# Editing a nanobody against a DUF771 domain protein

The surface this nanobody covers is mostly loops, with a short stretch of helix. It belongs to a DUF771 domain-containing protein from Staphylococcaceae, possibly just one domain of it, and mixes aromatic side chains with acidic and basic ones.

Target sequence: MSEKTWWGMNDLIAHTGKGRKWLKENVLEVPRYKQEIQEFSHYAENNNDRYVFVGSKMKKFLEDNFSRIMNNK

Starting nanobody (VHH): QVQLQESGGGLVQAGGSLRLSCAASGTFYSVYFKGWYRQAPGKERELVAGIFSKGRTIYADSVKGRFTISRDNAKNTVYLQMNSLKPEDTAVYYCAVLATLSASEPDFYLYWGQGTQVTVSS

Folding the sequences together gives this model.
């Protein structure tokens, strides 16, 4: 799969295999993760807005935090 | 329909400064990010600096403390102040805008300028 320079939510869903609600609750809106992700992203402020991420940095974040994200229950 | 026009490139001695400007013609519907990429001969194009719509800035590690991104929303312009320039900063610098052009557009795209050459001599 070729890497996109910029990711939206659909790219994040495709990469992780997780739904929008799951991603928001377990990654994007978890304070310790949000603090890091915000440095390379635009967070949606309302239903008419979109999440946007620097693709390479989001991929690295997920790789670095994979075990913690998947085991945090 | 939308064009990005860079200016301010040129030849400068090591240790010198340049200020790049990027003006957009036309209109974007939603803008998420504005910034600068660069590409040296034989290398991949890399993000140098950018500013998200909410004001948060991002920099490549190699330019932190030396380069400053800023914007003038009234002029629809983004600037890159480059200080303490080094020969390794030599590249074509491209303005880039991540945006949609209309409310009905299904996706966002990265729009590019034509590039401006920056050459830093020792």
């Amino acid at each position: 799969m070729s890497e996109k320079t910029w990711w939206g939510m659909n790219d994040l869903i495709a990469h992780t295999g997780k739904g929008r609600k799951w991603l928001k609750e377990n990654v994007l809106e978890v304070p310790r993760y949000k603090q890091e992700i915000q440095e390379f992203s635009h967070y949606a402020e309302n239903n008419n807005d979109r999440y946007v991420f620097v693709g390479s940095k989001m991929k690295k974040f997920l790789e670095d935090n994979f075990s913690r994200i998947m085991n945090n229950k | 329909q939308v064009q990005l026009q860079e200016s301010g490139g040129g030849l400068v001695q090591a240790g010198g400064s340049l200020r790049l400007s990027c003006a957009a013609s036309g209109t974007f519907y939603s803008v998420y990010f504005k910034g600068w990429y660069r590409q040296a001969p034989g290398k991949e194009r890399e993000l140098v600096a950018g500013i998200f719509s909410k004001g948060r800035t991002i920099y490549a590690d190699s330019v932190k403390g030396r380069f400053t991104i800023s914007r003038d929303n009234a002029k629809n312009t983004v600037y890159l102040q480059m200080n303490s320039l080094k020969p390794e900063d030599t590249a074509v610098y491209y303005c880039a805008v991540l945006a949609t052009l209309s409310a009905s557009e299904p996706d966002f795209y990265l729009y590019w300028g034509q590039g401006t050459q920056v050459t830093v001599s020792s």

Residues are numbered sequentially along each chain, without an antibody numbering scheme. Every structure and binding outcome here is computed, and nothing has been measured. Each trial edits the best design so far, the incumbent, and is compared with it.

Trial 1. What does a longer polar side chain do in CDR3? The edit p.Thr100Gln replaces a threonine that only grazes the target's Arg50. Prediction: the edit is deleterious and is dropped. No reliable pose emerges, and so faint an original contact does little to explain the loss.

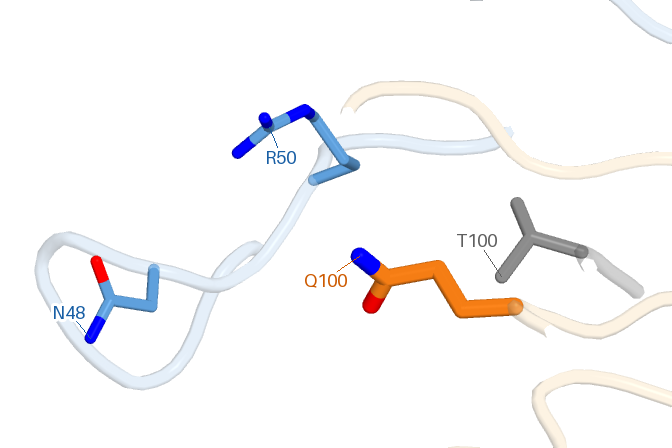
The p.Thr100Gln site beside Asn48 and Arg50, with the old side chain gray, the new one orange and target residues blue. In every panel, a dashed line is a polar contact in that particular model; some don't hold up in repeat predictions, and the text doesn't count them.

Trial 2. How does an aromatic ring fare late in CDR3? The edit p.Leu110Tyr changes a leucine resting against the target's Trp6. Prediction: affinity is expected to fall sharply, so leucine stays. The complex cannot be modelled with confidence. Tyrosine may be too bulky or too polar for the space beside the tryptophan.

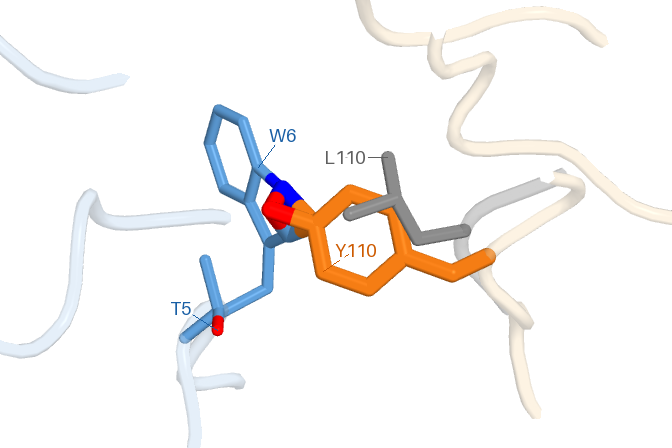
The p.Leu110Tyr site with the target's Thr5 and Trp6.

Trial 3. Does it matter which base CDR2 offers an acid? The edit p.Lys54Arg replaces a lysine that lies along the target's Glu45 and forms a salt bridge with it. Prediction: the edit is neutral, and the incumbent stands. Arginine keeps both interactions and adds a hydrogen bond to the backbone of the target's Tyr43. That gain may be offset by the cost of holding a long, charged side chain still.

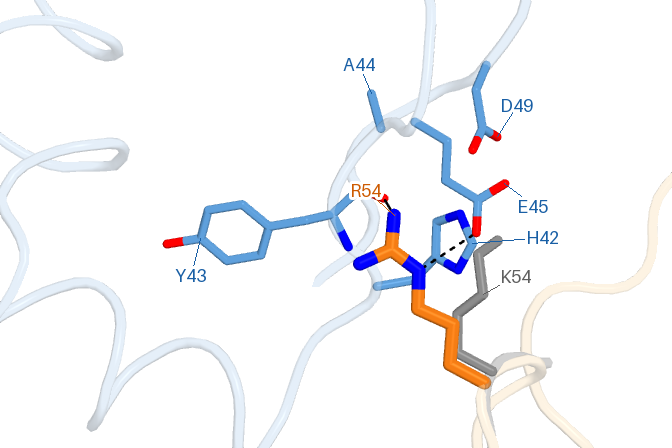
The p.Lys54Arg site with the target's His42, Tyr43 and Glu45.

Trial 4. What about a ring without a hydroxyl? The edit p.Leu110Phe returns to the leucine that touches the target's Trp6. Prediction: this is a far poorer predicted binder and is discarded. Again there is no trustworthy pose. Since phenylalanine fares like tyrosine, the ring's size or shape is a likelier problem than polarity.

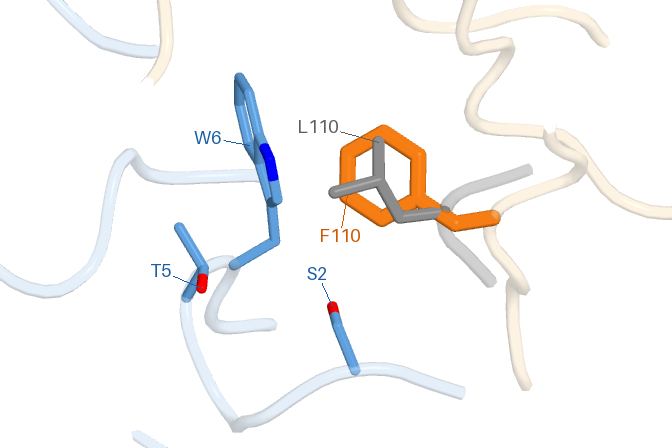
The p.Leu110Phe site with the target's Ser2, Thr5 and Trp6.

Trial 5. How much side chain does CDR1 need here? The edit p.Phe33Ala trims a ring that sits against the target's Trp6 down to a methyl group. Prediction: the change is expected to hurt and is not kept. The binding arrangement becomes uncertain, plausibly because alanine leaves part of the tryptophan uncovered.

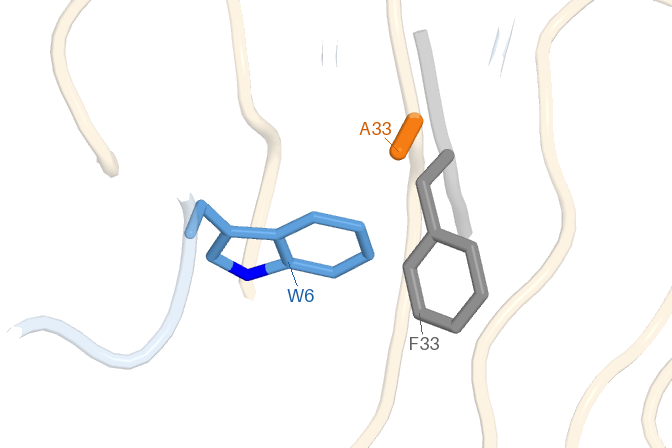
The p.Phe33Ala site with the target's Trp6.

Trial 6. What happens when an amide replaces a CDR2 ring? The edit p.Phe52Asn alters a residue in contact with the target's Trp6, Phe40, Ser41 and His42. Prediction: it is strongly deleterious, and phenylalanine remains. No convincing pose is found. A small polar group probably cannot replace a broad nonpolar face that links the tryptophan to a separate stretch of the target.

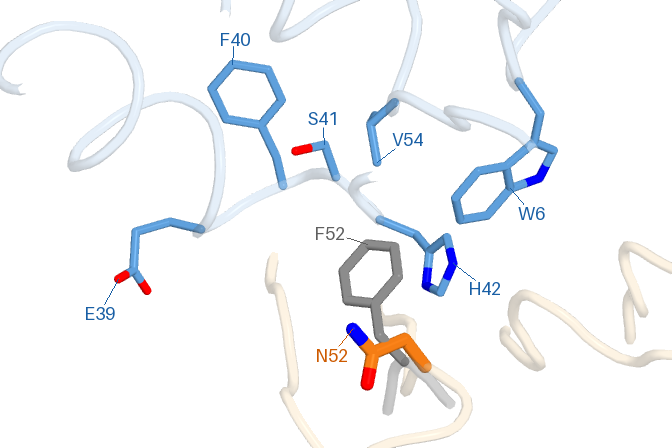
The p.Phe52Asn site with the target's Trp6, Phe40, Ser41 and His42.

Trial 7. How does leucine compare with phenylalanine in CDR1? The edit p.Phe33Leu keeps a hydrophobic group where the ring meets the target's Trp6. Prediction: the variant is inferior by the score and is set aside. Its pose is unreliable. In this design, leucine may cover the tryptophan less well than the ring does.

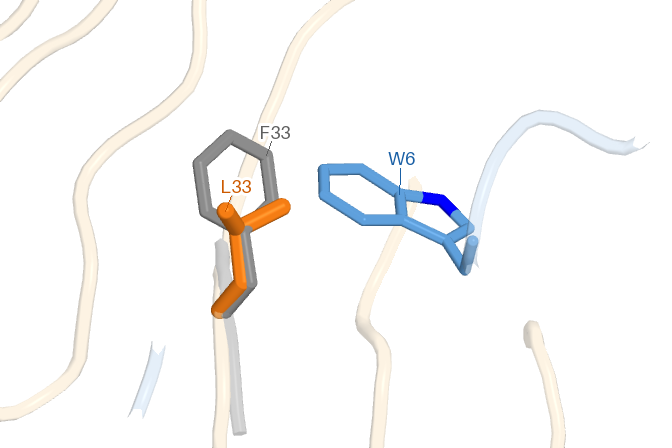
The p.Phe33Leu site with the target's Trp6.

Trial 8. What does a negative charge do in CDR2? The edit p.Ser53Asp replaces a serine that hydrogen-bonds to the target's His42. Prediction: the edit is deleterious, so serine stays. There is no dependable pose to inspect. Aspartate is larger and costlier to strip of water, which may matter more than the hydrogen bond itself.

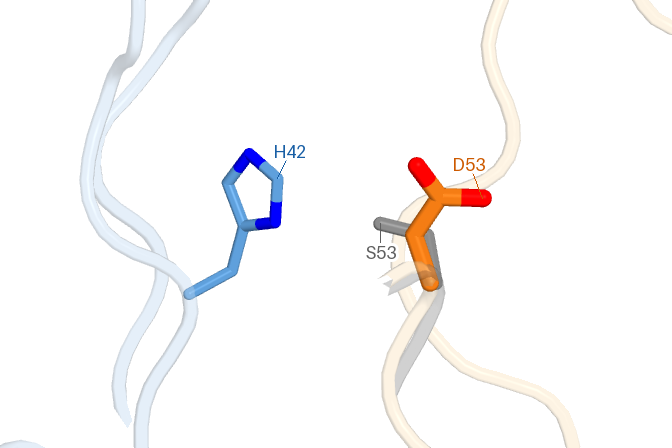
The p.Ser53Asp site with the target's His42.

Trial 9. What follows from exchanging three aromatics at once? The edits are p.Tyr32Met, p.Phe33Leu and p.Phe108Gln. On the target, the old tyrosine contacts His42, Arg50 and Val52, the CDR1 phenylalanine meets Trp6, and the CDR3 phenylalanine covers Gly8 and Val52. Prediction: computed affinity drops steeply, and the set is rejected. No pose can be trusted. Losing so much flat packing surface is a plausible cause, though the blame cannot be apportioned.

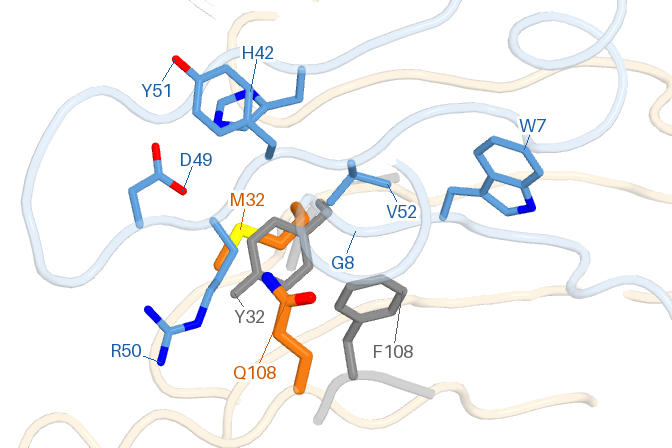
The p.Phe108Gln and p.Tyr32Met sites with the target's Gly8, His42, Arg50 and Val52.

Trial 10. How does a large ring sit at the end of CDR2? The edit p.Ile58Trp replaces an isoleucine touching the target's Phe40 and Lys57. Prediction: the effect is neutral, and isoleucine is retained. Tryptophan keeps both contacts and reaches the target's Val54. The binder's Leu47 now meets the target's Thr5 and Trp6, and its Asp61 pairs with Lys57, while its Leu98 loses the target's Val52. The interface seems to rearrange without a net gain.

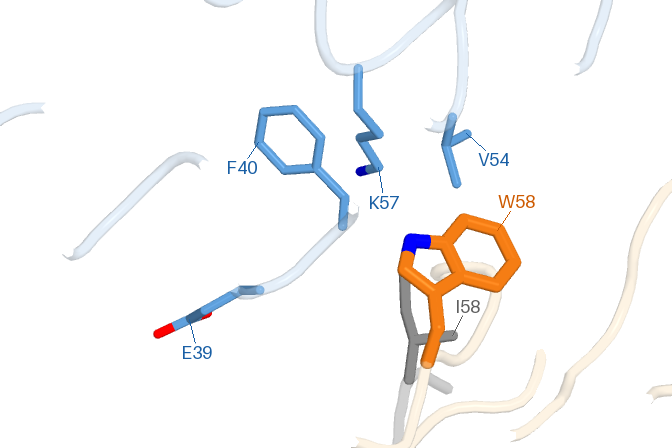
The p.Ile58Trp site with the target's Phe40, Val54 and Lys57.

Trial 11. How does CDR3 respond to changes in shape and charge? The edits are p.Leu98Ile, p.Glu105Asp and p.Leu110Lys. Both leucines touch the target's Trp6, Leu98 also reaches its Val52, and Glu105 makes a backbone hydrogen bond to its Arg50. Prediction: the combination is expected to hurt badly and goes no further. The pose is unresolved. A charge beside the tryptophan is one suspect, but no edit is isolated.

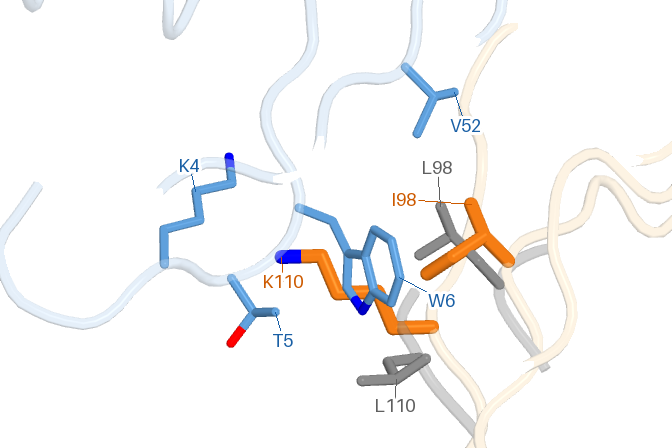
The p.Leu98Ile and p.Leu110Lys sites with the target's Thr5, Trp6 and Val52.

Trial 12. What does a short amide do beside the helix? The edit p.Arg56Asn removes an arginine that lies against the target's Gln38 and Glu39, hydrogen-bonding to the backbone of the first and forming a salt bridge with the second. Prediction: the edit is beneficial and makes a new incumbent. Asparagine hydrogen-bonds to the backbone of both Gln38 and Ser41. The salt bridge disappears, as do contacts from the binder's Tyr37 to Thr5 and its Leu110 to Trp6. A compact amide gripping the main chain may be worth more than a flexible ion pair.

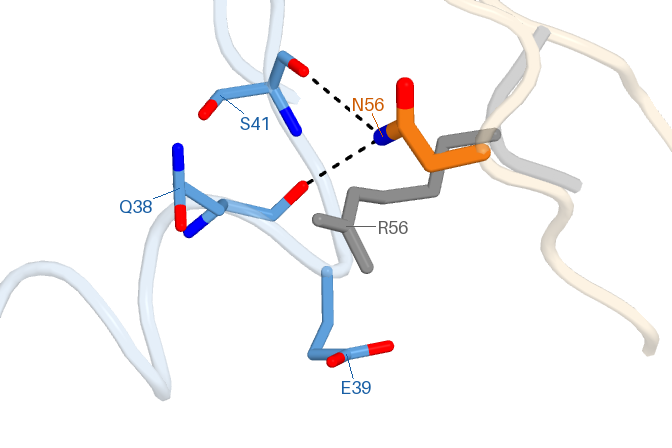
The p.Arg56Asn site with the target's Gln38, Glu39 and Ser41.

Trial 13. What does an uncharged partner offer the target's Glu45? The edit p.Lys54Gln replaces the lysine that packs and pairs with this acid. Prediction: computed affinity rises, and glutamine joins the incumbent. It hydrogen-bonds to the target's Glu45 and Tyr43 backbone and rests against His42. Arginine also reached Tyr43 without benefit, so the advantage may lie in the His42 contact or in shedding the charge.

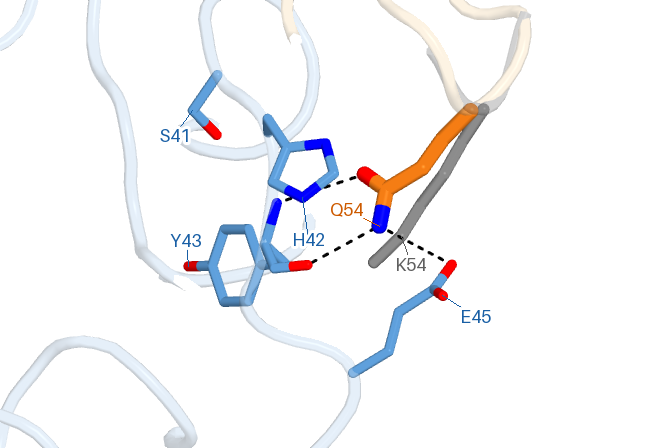
The p.Lys54Gln site with the target's His42, Tyr43 and Glu45.

Trial 14. What do longer or more polar side chains do across CDR3? The edits are p.Leu98Met, p.Thr100Lys and p.Phe108Tyr. Leu98 contacts the target's Trp6 and Val52, Thr100 brushes its Arg50, and Phe108 now touches all three plus Gly8. Prediction: this is a much poorer predicted binder, so the incumbent holds. No credible pose results. Lysine might repel Arg50, or the added hydroxyl might crowd a snug site; the trial cannot separate these.

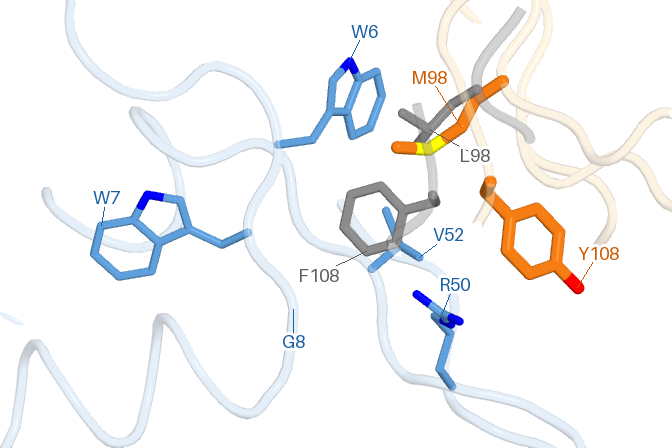
The p.Phe108Tyr and p.Leu98Met sites with the target's Trp6, Gly8, Arg50 and Val52.

Trial 15. How do two leucines and a serine act together? The edits are p.Phe33Leu, p.Thr100Leu and p.Tyr109Ser. Phe33 meets the target's Trp6, Thr100 skims its Arg50, and Tyr109 has no lasting target contact. Prediction: the set is superior by the score, and all three carry forward. Leu33 still touches Trp6, Leu100 packs against Arg50, and Ser109 stays clear. The binder's Leu47 and Ile58 also close on Trp6, while the Tyr32–Arg50 and Ser53–His42 hydrogen bonds and the Ile58–Lys57 contact (binder first in each) are lost. Leu100 may suit the arginine's hydrocarbon stem, but no edit can claim the credit. Since p.Phe33Leu hurt alone in the starting design, either its context matters or its companions outweigh it.

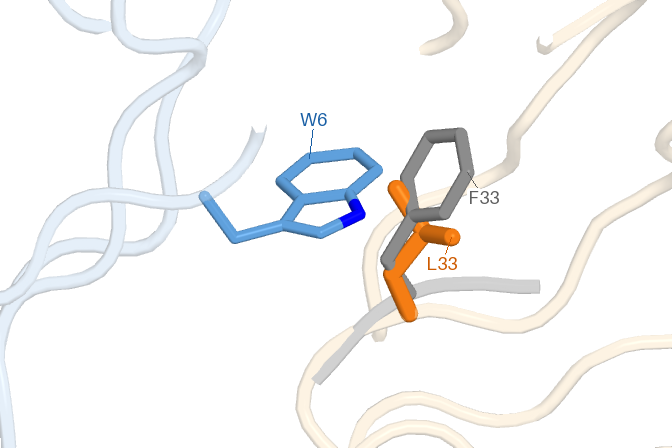
The p.Phe33Leu site with the target's Trp6.

Trial 16. What happens when all three CDRs change? The edits are p.Tyr32Trp, p.Asn56Gly and p.Leu98Ile. Tyr32 contacts the target's His42, Arg50 and Val52, Asn56 bonds to its Gln38 and Ser41 backbone, and Leu98 touches its Trp6. Prediction: the trio is strongly deleterious and is dropped. Trp32 gives up Arg50 and gains the target's Trp6 and Phe53, Gly56 only skirts Gln38 and Glu39, and Ile98 keeps Trp6. The binder's Tyr29, Ser30 and Ser53 gain contacts with Asn48, Asp49 and His42 respectively, but its Phe108 leaves Gly8 and its Leu110 leaves Trp6, a contact the incumbent had regained. The lost asparagine bonds and shifted packing may both contribute.

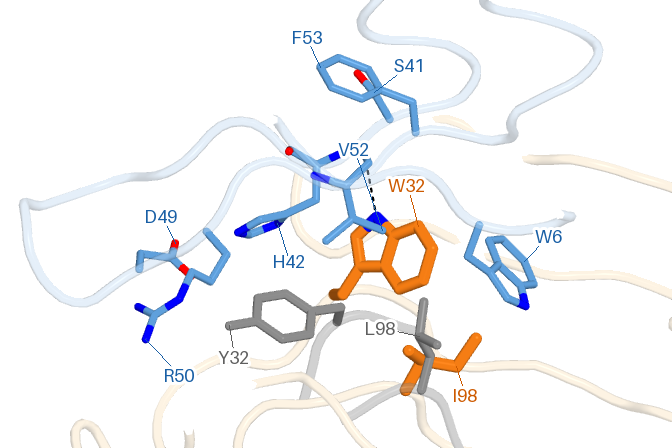
The p.Tyr32Trp and p.Leu98Ile sites with the target's Trp6, His42, Val52 and Phe53.

Trial 17. Does the side chain matter where the backbone makes the bond? The edit p.Glu105Thr changes a CDR3 residue whose main chain hydrogen-bonds to the target's Arg50. Prediction: computed affinity is about unchanged, and glutamate stays. Threonine makes only glancing contact with Arg50, suggesting that neither the acid nor this bond contributes much.

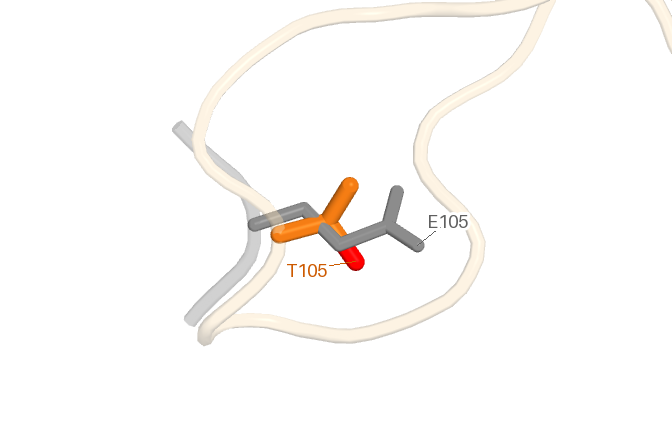
The p.Glu105Thr site, with no target residue near enough to be drawn.

Trial 18. How does a flexible chain compare with a branched one? The edit p.Ile58Met replaces the isoleucine now lying against the target's Trp6 and Phe40. Prediction: the edit is expected to hurt and is not adopted. Methionine loses both contacts and touches the target's Val54 instead. Tryptophan at this position kept Phe40 and was neutral, so staying against that ring may be what counts.

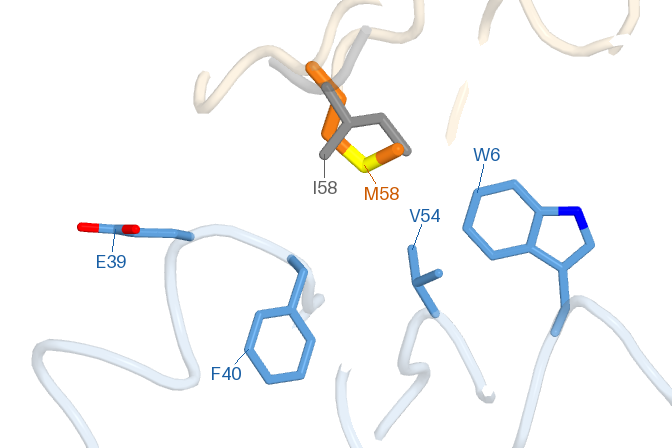
The p.Ile58Met site with the target's Trp6, Phe40 and Val54.

The best design overall comes from trial 15 and carries p.Phe33Leu, p.Lys54Gln, p.Arg56Asn, p.Thr100Leu and p.Tyr109Ser. It is a far better predicted binder than the start, with a confidently modelled interface.

Final sequence: QVQLQESGGGLVQAGGSLRLSCAASGTFYSVYLKGWYRQAPGKERELVAGIFSQGNTIYADSVKGRFTISRDNAKNTVYLQMNSLKPEDTAVYYCAVLALLSASEPDFSLYWGQGTQVTVSS

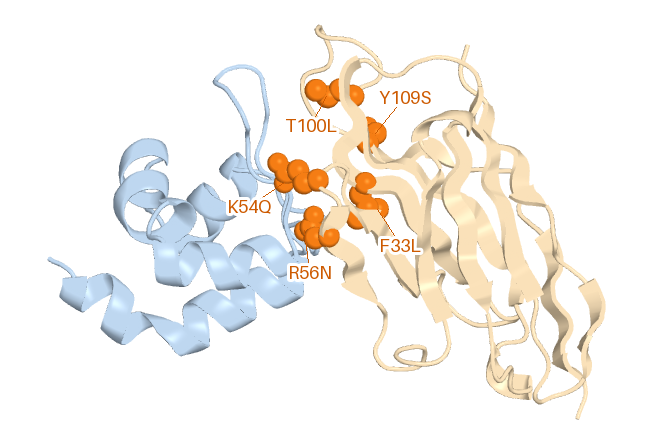
The whole final complex, with the target pale blue, the binder pale orange and side chains that differ from the start as orange spheres.

What does this target want? The predictions favor a largely hydrophobic collar around its Trp6, built from the binder's Leu33, Leu47, Phe52, Ile58, Leu98, Phe108 and Leu110, with a hydrogen bond from Tyr37. Within that collar, they favor an aromatic at 52, a side chain at 58 that stays against the target's Phe40, and leucine at 110.

Along the target's stretch from Gln38 to Glu45, they favor neutral amides that reach the backbone, Gln54 and Asn56, over the original salt bridges. Around the target's Arg50 and Val52, the best design uses Tyr32, Leu100 and Phe108, although these were only varied in groups or against a few alternatives. It also has backbone hydrogen bonds from Glu105 and Pro106 to Arg50, and an untested salt bridge from Asp107 to the target's Lys4.

On the binder, the predictions argue against rings at 110, alanine at 33, asparagine at 52, aspartate at 53, methionine at 58 and glutamine at 100. Leucine at 33 is favored only in company, so it is best judged together with the edits around it.